Engineer: The target is a response regulator transcription factor from Comamonas.

Target sequence: MGNHLVIVDMALLKQSNAQDGWQQYFDGLHVLVLSAHMSDAEGQLVLSKGACGYAHTHLSNDALVLIVNSIDTGAIWLGRSLLQRMLQDIEQRLPVITESDWARLLSVREKEVARLASTGHSNAEIAQQLLITERTVRAHLSSVFEKLHVDDRLKLALKVHGIQR

Starting minibinder: MRILERHYIFSAPGSENRLRLVPVEVGGEVVYVLRPAEYEPEEILRVPHLAIDDADNAEAIELARQVYSRLFGREPEVEVVRRRVR

A model of the two together, with the target as the first chain:
Amino acid sequence: MGNHLVIVDMALLKQSNAQDGWQQYFDGLHVLVLSAHMSDAEGQLVLSKGACGYAHTHLSNDALVLIVNSIDTGAIWLGRSLLQRMLQDIEQRLPVITESDWARLLSVREKEVARLASTGHSNAEIAQQLLITERTVRAHLSSVFEKLHVDDRLKLALKVHGIQR
Amino acid sequence: MRILERHYIFSAPGSENRLRLVPVEVGGEVVYVLRPAEYEPEEILRVPHLAIDDADNAEAIELARQVYSRLFGREPEVEVVRRRVR
Repeated sequence: MGNHLVIVDMALLKQSNAQDGWQQYFDGLHVLVLSAHMSDAEGQLVLSKGACGYAHTHLSNDALVLIVNSIDTGAIWLGRSLLQRMLQDIEQRLPVITESDWARLLSVREKEVARLASTGHSNAEIAQQLLITERTVRAHLSSVFEKLHVDDRLKLALKVHGIQR
Repeated sequence: MRILERHYIFSAPGSENRLRLVPVEVGGEVVYVLRPAEYEPEEILRVPHLAIDDADNAEAIELARQVYSRLFGREPEVEVVRRRVR
């Protein structure tokens, strides 16, 4: 809720010489990228840098209002084709512990609990794997939810899998 | 914008996770909003969600099923529900 919303035309971003600088520009912001010549590769790139949405520049006023209000709540806005591509990329990845911005605020134990919870493990399974009690798992999850500003496992999983930054 | 009447609930036996796919008409187009089912349909703009544009009804349902499967590791059942009018 403390993030400002910024709408950026893709043509402006293409004039930048350092695409890695996009990450620094996007940090702490809810960013909607508009493009006159949309492509899935372009959309995936801007979302991987932290954008919340990717849409065509020729939007109706009603559509633009909906997009802006959605992104302001923390939603992700993307087209069918791009979503299909992102889901395919998740499926094709090898199991690996990924380092990401969501983990920066968490303790070592909280990271372990969050990662397992976001891949569908029950509290009992997490407790057994980490050799702690279910009560302790619940305490860690409560702390993770608070620190990441999420209120349920769906939103946690969206952050961890990179669908929602 | 106008929330359409046919919604789709995704759930799996033994799981507490339930998602609702809500079609929303905007500017003559339909956008599909996928979010937790415990919220009222009118609360779309108050909850984080995944909005899918450029999809027809069948495509949006299939994508929602895939999102559910990938996030929760279970194949969901899909229930069609109608929004009640007051």

Analyst: All the structures and outcomes here are computed predictions, with no experimental check behind them.

Engineer: The first round makes three substitutions in the binder: M1W and N17D in loops, and V67L in helix 2. What happens?

Analyst: The variant ranks higher and becomes the best design so far. Where M1 only grazes target L66, the larger W1 rests against it. D17 comes within reach of target R153, a suitable partner for an acid, whereas N17 has no steady contact. L67 keeps valine's contact with target L87 but not L83, and binder L71 loses target L158. No single substitution can be given the credit.

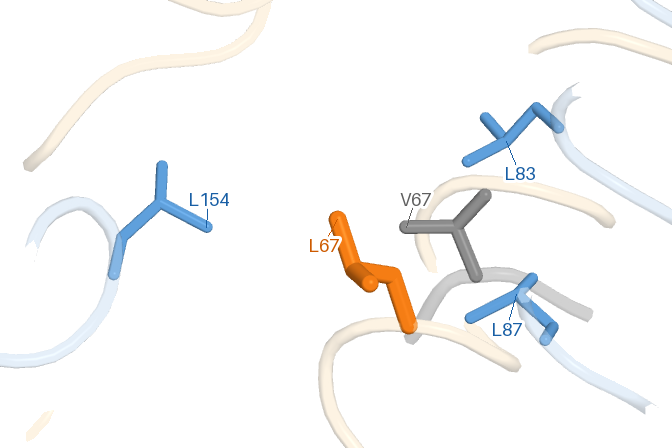
V67L near target L83, L87 and L154, with the old side chain gray, the new one orange and target residues blue. Throughout, dashed lines are the polar contacts of just the one model drawn; the text counts only contacts that most of the models share.

Engineer: With those three carried forward, what about L71R in helix 2?

Analyst: It comes out far behind in the prediction. Binder L71 lies against target A157, and with arginine there the binder cannot be placed reliably. A long, charged side chain probably suits this nonpolar contact poorly.

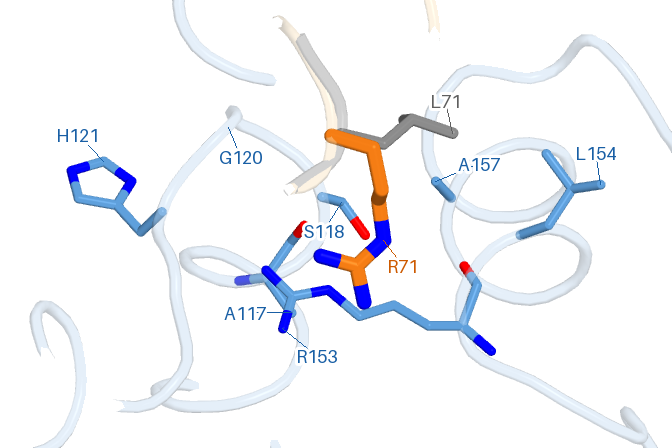
L71R laid onto the earlier pose, near target R153, L154 and A157.

Engineer: And P36N, in strand 3?

Analyst: That ranks far lower than the best design so far. Binder P36 sits against target D152 and L154, while the asparagine variant has no dependable binding arrangement. Proline's rigid, nonpolar ring may both shape the backbone and cover the leucine in a way that a flexible amide cannot.

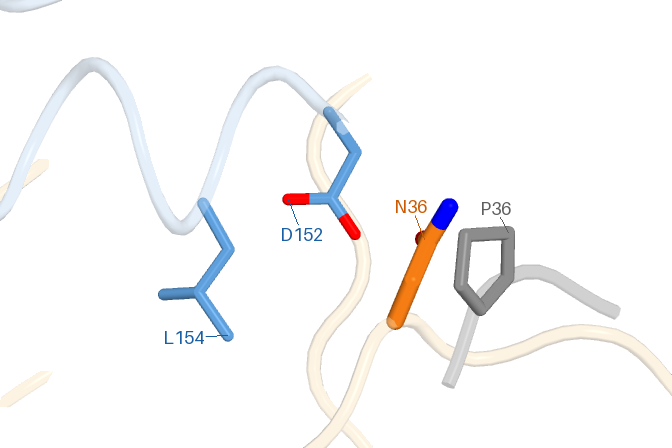
P36N beside target D152 and L154.

Engineer: How does R35N in strand 3 fare, together with E59Q and L63F in helix 2?

Analyst: The combination is predicted to bind much worse. Beforehand, binder R35 brushes target L154, E59 forms a salt bridge with target R80, and L63 nestles among target R80, L83 and Q84. The new contacts are uncertain. Neutralizing the acid or crowding in an aromatic ring could each hurt, but the effects are not separated.

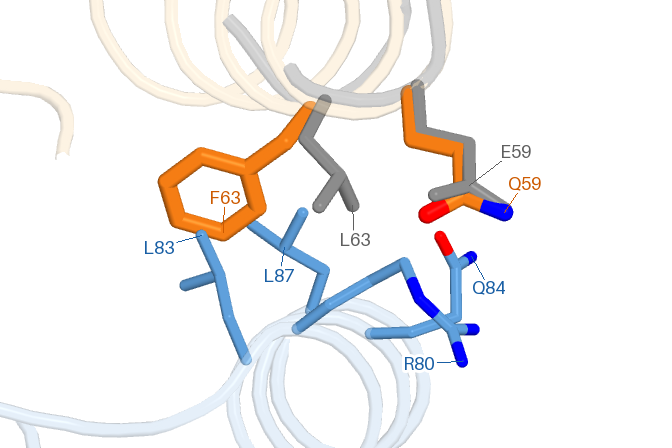
L63F and E59Q overlaid on the earlier pose, with target R80, L83, Q84 and L87.

Engineer: What does A51Q do in strand 4?

Analyst: It puts the design far behind in the prediction. Binder A51 pairs with a target strand through backbone hydrogen bonds to I76 and L78, and also touches target W77. Glutamine leaves the complex poorly defined, which suggests that a small side chain fits best where the strands meet.

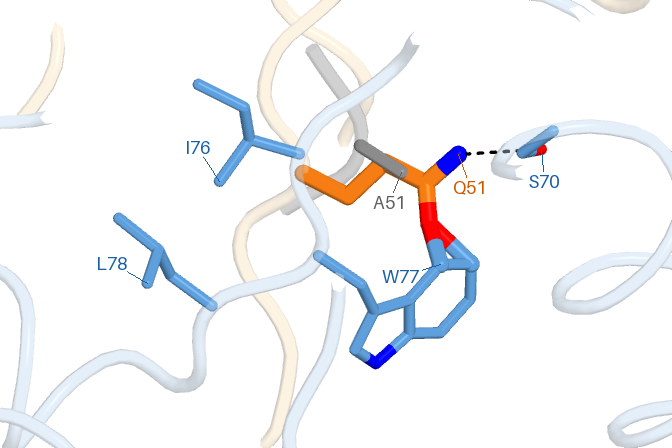
A51Q with target S70, I76, W77 and L78.

Engineer: Suppose the loops take Y39E and P48Q, and helix 2 takes R70T.

Analyst: The design ranks much lower. Binder Y39 originally skims target D151 and D152, P48 meets target K155, and R70 lies along target L87 and E91. No clear placement emerges afterward. Glutamate might be repelled by the aspartates, and threonine lacks arginine's reach, though any of the three could be responsible.

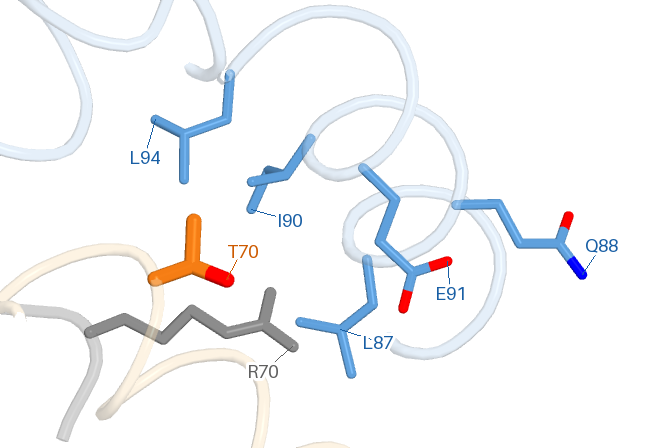
R70T near target L87, I90 and E91.

Engineer: What about L45R in helix 1 with I52A in strand 4?

Analyst: Predicted binding is far worse. Binder L45 touches target N69 and I52 touches target R80 and L83, but the variant's contacts cannot be trusted. Alanine would remove much of the nonpolar surface at position 52, and the new charge at 45 may add a cost.

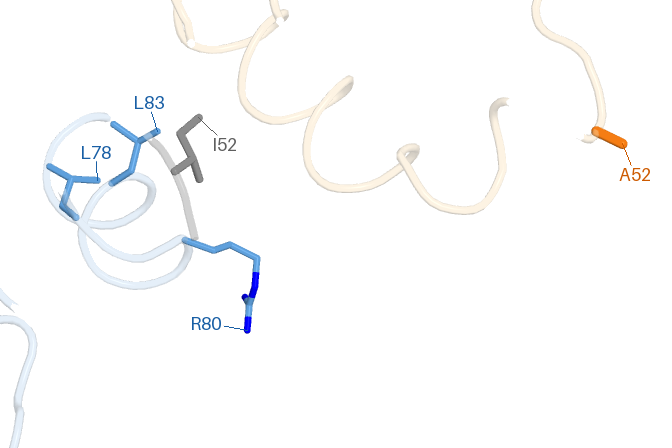
I52A superimposed on the earlier pose, beside target L78, R80 and L83.

Engineer: And V26A alone, in strand 2?

Analyst: It also ranks far lower. Binder V26 fits against D62, A63 and L66 on a target helix, and with alanine the binder finds no convincing position. Valine's branched side chain seems to supply packing that a methyl group cannot.

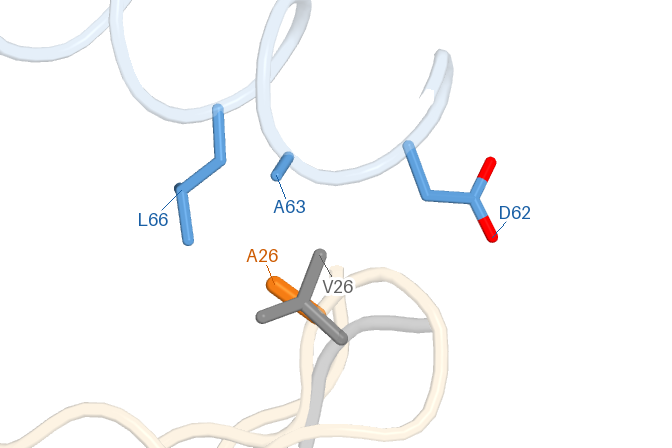
V26A laid onto the earlier pose, facing target D62, A63 and L66.

Engineer: How does I52M do by itself?

Analyst: It falls far behind in the prediction. Isoleucine's contacts with target R80 and L83 give way to an uncertain interface. Methionine is also nonpolar and similar in size, so the stiffer, branched shape of isoleucine probably matters, perhaps also because it favors a strand.

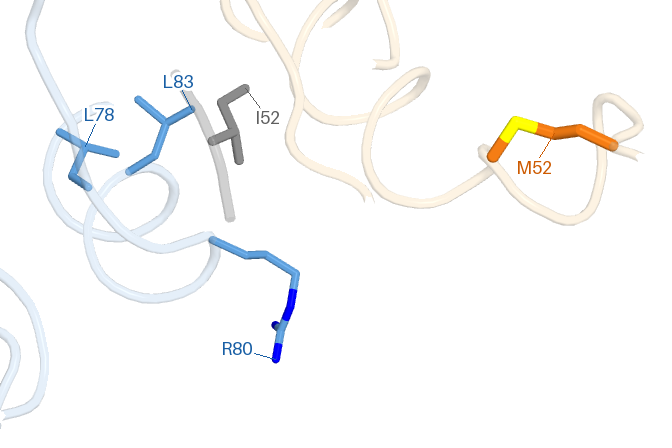
I52M overlaid on the earlier pose, with target L78, R80 and L83.

Engineer: What happens with W1H at the binder's N-terminus?

Analyst: The variant is predicted to bind much worse. W1 covers target L66, whereas histidine yields no reliable complex. Its smaller, more polar ring is presumably a poorer partner for leucine.

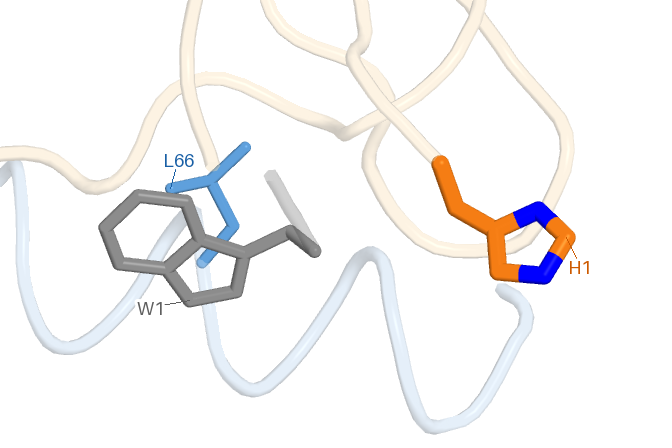
W1H superimposed on the earlier pose, next to target L66.

Engineer: This round combines L50W and I52M in strand 4 with Q66I in helix 2. How does it rank?

Analyst: Far lower. In the best design so far, binder L50 contacts target I76, L78 and L83, I52 contacts target R80 and L83, and Q66 just reaches target L87. The variant's placement is unresolved. Since I52M alone causes a large drop, this says little about the other two substitutions.

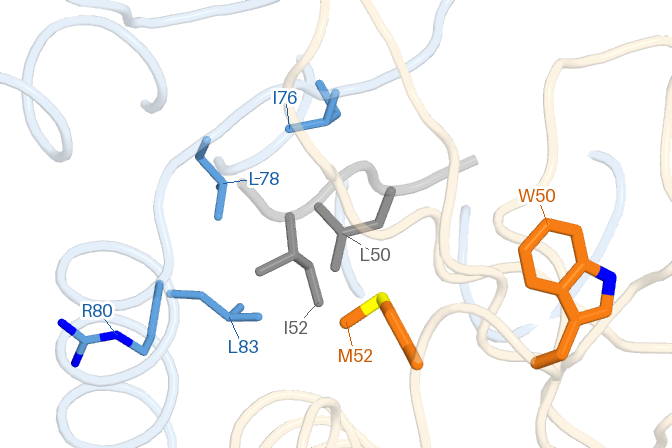
I52M and L50W laid onto the earlier pose, among target I76, L78, R80 and L83.

Engineer: What about two tyrosines, I52Y and A55Y?

Analyst: They come out far behind in the prediction. Binder I52 and the loop residue A55 both lean on target R80, with I52 also on target L83. The rings may be too bulky here, but there is no trustworthy new arrangement to confirm that.

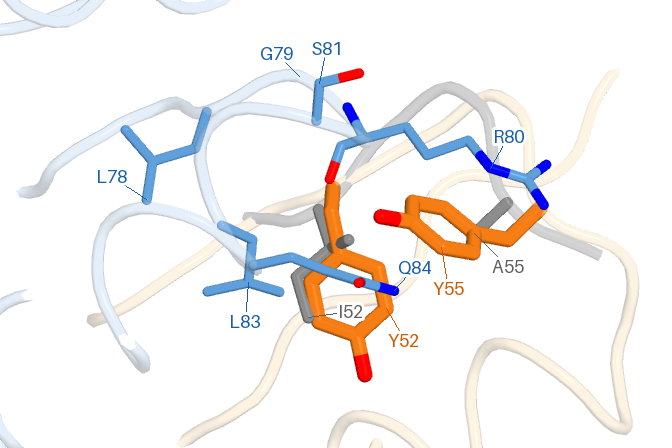
I52Y and A55Y near target L78, R80, L83 and Q84.

Engineer: And E59W with L71Y, both in helix 2?

Analyst: That pair ranks much lower. Tryptophan cannot make E59's salt bridge to target R80, and tyrosine replaces the leucine lying on target A157. Where the binder then sits is unclear. Lost charge pairing and excess bulk are both plausible causes.

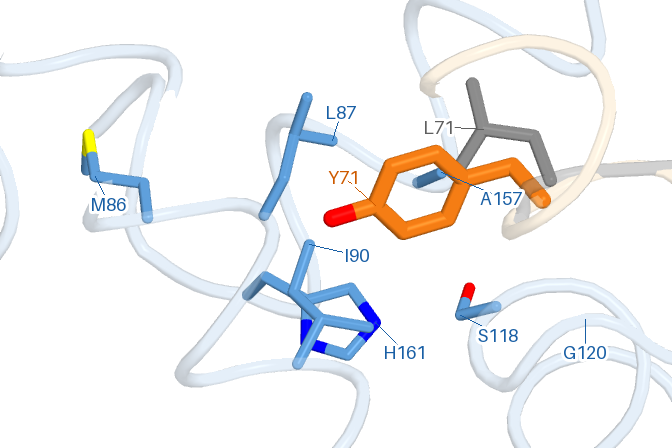
L71Y overlaid on the earlier pose, near target L87, I90, A157 and H161.

Engineer: What follows from W1M, A51V and D53G together?

Analyst: Much worse predicted binding. The round alters W1's contact with target L66 and two residues in the strand pairing, A51 and D53. Binder D53 hydrogen-bonds to target W77 and, through its backbone, to target L78 and R80. No well-defined interface replaces these. Glycine may loosen the strand, although its effect is not isolated.

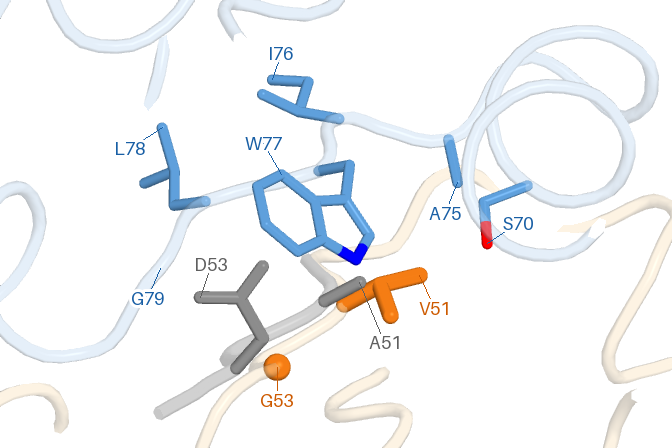
A51V and D53G alongside target I76, W77, L78 and G79.

Engineer: How about the loop substitutions D17W and G27L?

Analyst: They rank far lower. Binder D17 has only glancing contact with target R153, as G27 does with target D62, and the variant cannot be positioned with confidence. Such light contacts do not explain so large a drop.

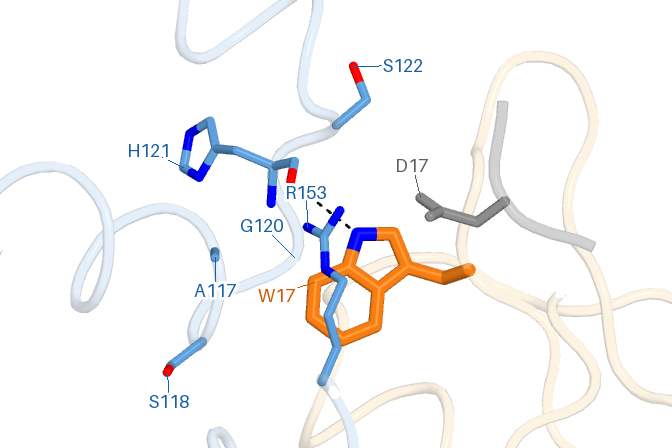
D17W near target H121, S122 and R153.

Engineer: What about V47A in a loop and H49A in strand 4?

Analyst: This comes out far ahead in the prediction, and both substitutions join the best design so far. Binder H49 lies against target S70 and A75, whereas A49 meets target L154 and K155 and keeps the backbone hydrogen bond to target I76. Position 47 trades a light touch on target T73 for light touches on D151, D152 and K155. Binder P48 gains a backbone hydrogen bond to target K155, while L45 leaves target N69. The smaller side chains may let this segment settle differently, but their shares of the gain are unknown.

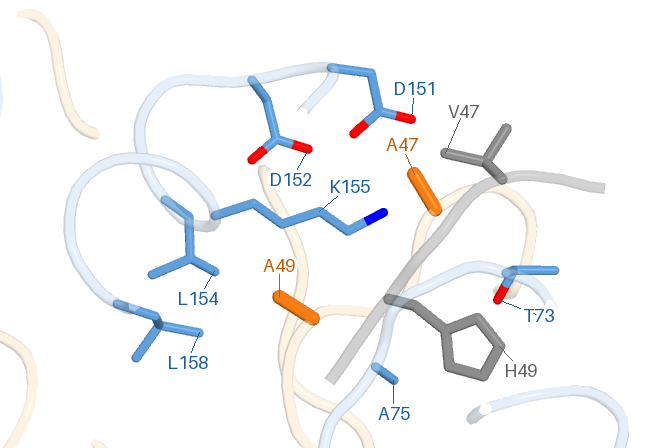
H49A and V47A with target T73, A75, D151, D152, L154 and K155.

Engineer: On that design, what do A51L in strand 4 and F72P in helix 2 do?

Analyst: The result ranks far lower. Binder L51 keeps the strand pairing and the contact with target W77, and adds target L66 and S70. F72 rests on target G120 and A157, but proline only skims G120, H121 and S122. Elsewhere, binder L67 gains target L154 and binder L71 gains target R153, while binder E16 loses target S122 and N123 and binder V26 loses target L66. Proline may distort the helix, and leucine may displace V26, so added contacts need not mean a better fit.

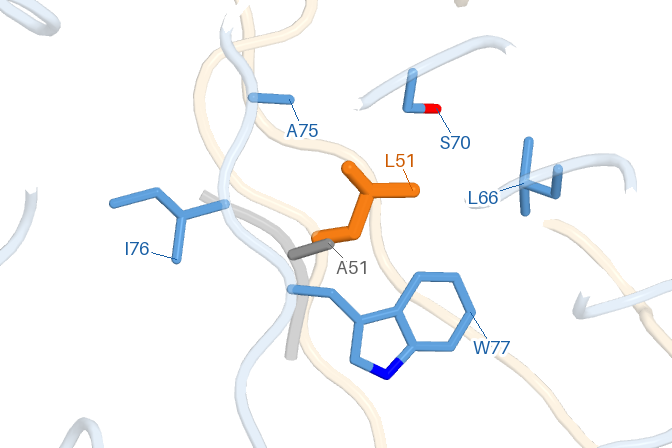
A51L among target L66, S70, A75, I76 and W77.

Engineer: And Q66L, in the binder's helix 2?

Analyst: It is predicted to bind much better and becomes the best design so far. Glutamine hardly reaches target L87, while leucine packs against it, plausibly extending the helix's nonpolar face. Elsewhere, binder R35 gains salt bridges to target D151 and D152, though it also nears the like-charged target K155, and binder P48 loses its hydrogen bond to that lysine. Some of the gain may therefore be indirect.

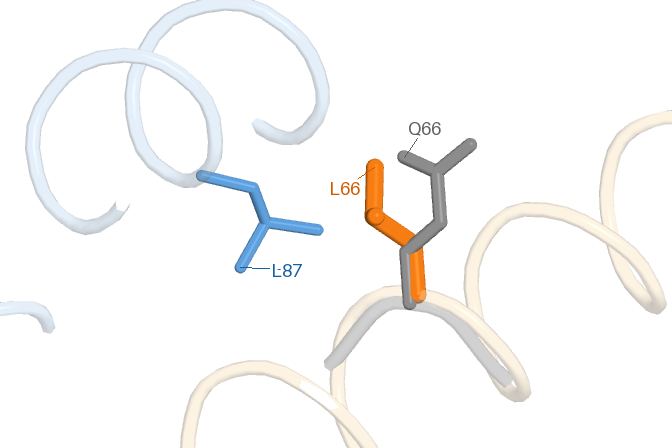
Q66L beside target L87.

Engineer: Which design is best overall?

Analyst: The one carrying M1W, N17D, V47A, H49A, Q66L and V67L. It ranks far higher than the start, and its interface is predicted with confidence.

Final sequence: WRILERHYIFSAPGSEDRLRLVPVEVGGEVVYVLRPAEYEPEEILRAPALAIDDADNAEAIELARLLYSRLFGREPEVEVVRRRVR

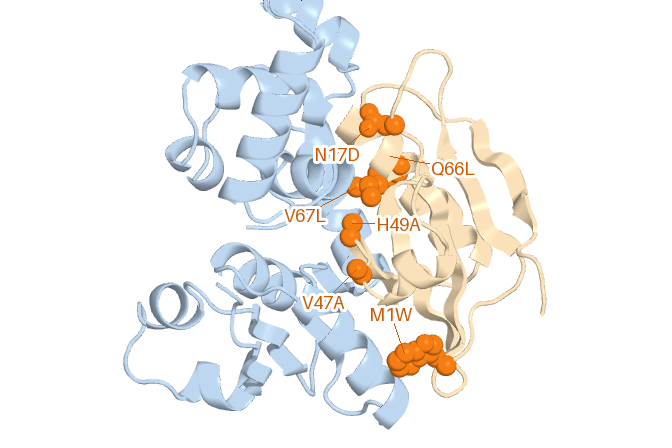
The whole final complex, with the target pale blue, the binder pale orange and side chains that differ from the start as orange spheres.

Engineer: So what does this target want from a binder?

Analyst: The predictions favor a binder strand, positions 49 to 53, whose backbone pairs with target I76, L78 and R80. Along it they prefer a small alanine at 51 and a branched isoleucine at 52, with L50 on target I76 and L78 and D53 bonding to target W77. Alanines at 47 and 49 are favored as a pair.

Around that strand, they favor well-fitted nonpolar side chains: binder W1 and V26 on target L66, binder P36 on target L154, and helix 2 leucines at 63, 66, 67 and 71 across target L83, L87 and A157. Complementary charges accompany these, with binder E59 at target R80, binder D17 at target R153 and binder R35 at target D151 and D152, although none is tested alone.

The clearest things to avoid come from single substitutions: shrinking V26, swapping I52 for methionine, or putting more polar residues at binder positions 1, 36, 51 and 71. Glycine in the pairing strand and proline in helix 2 also look unfavorable in the predictions, but that evidence comes only from combined changes.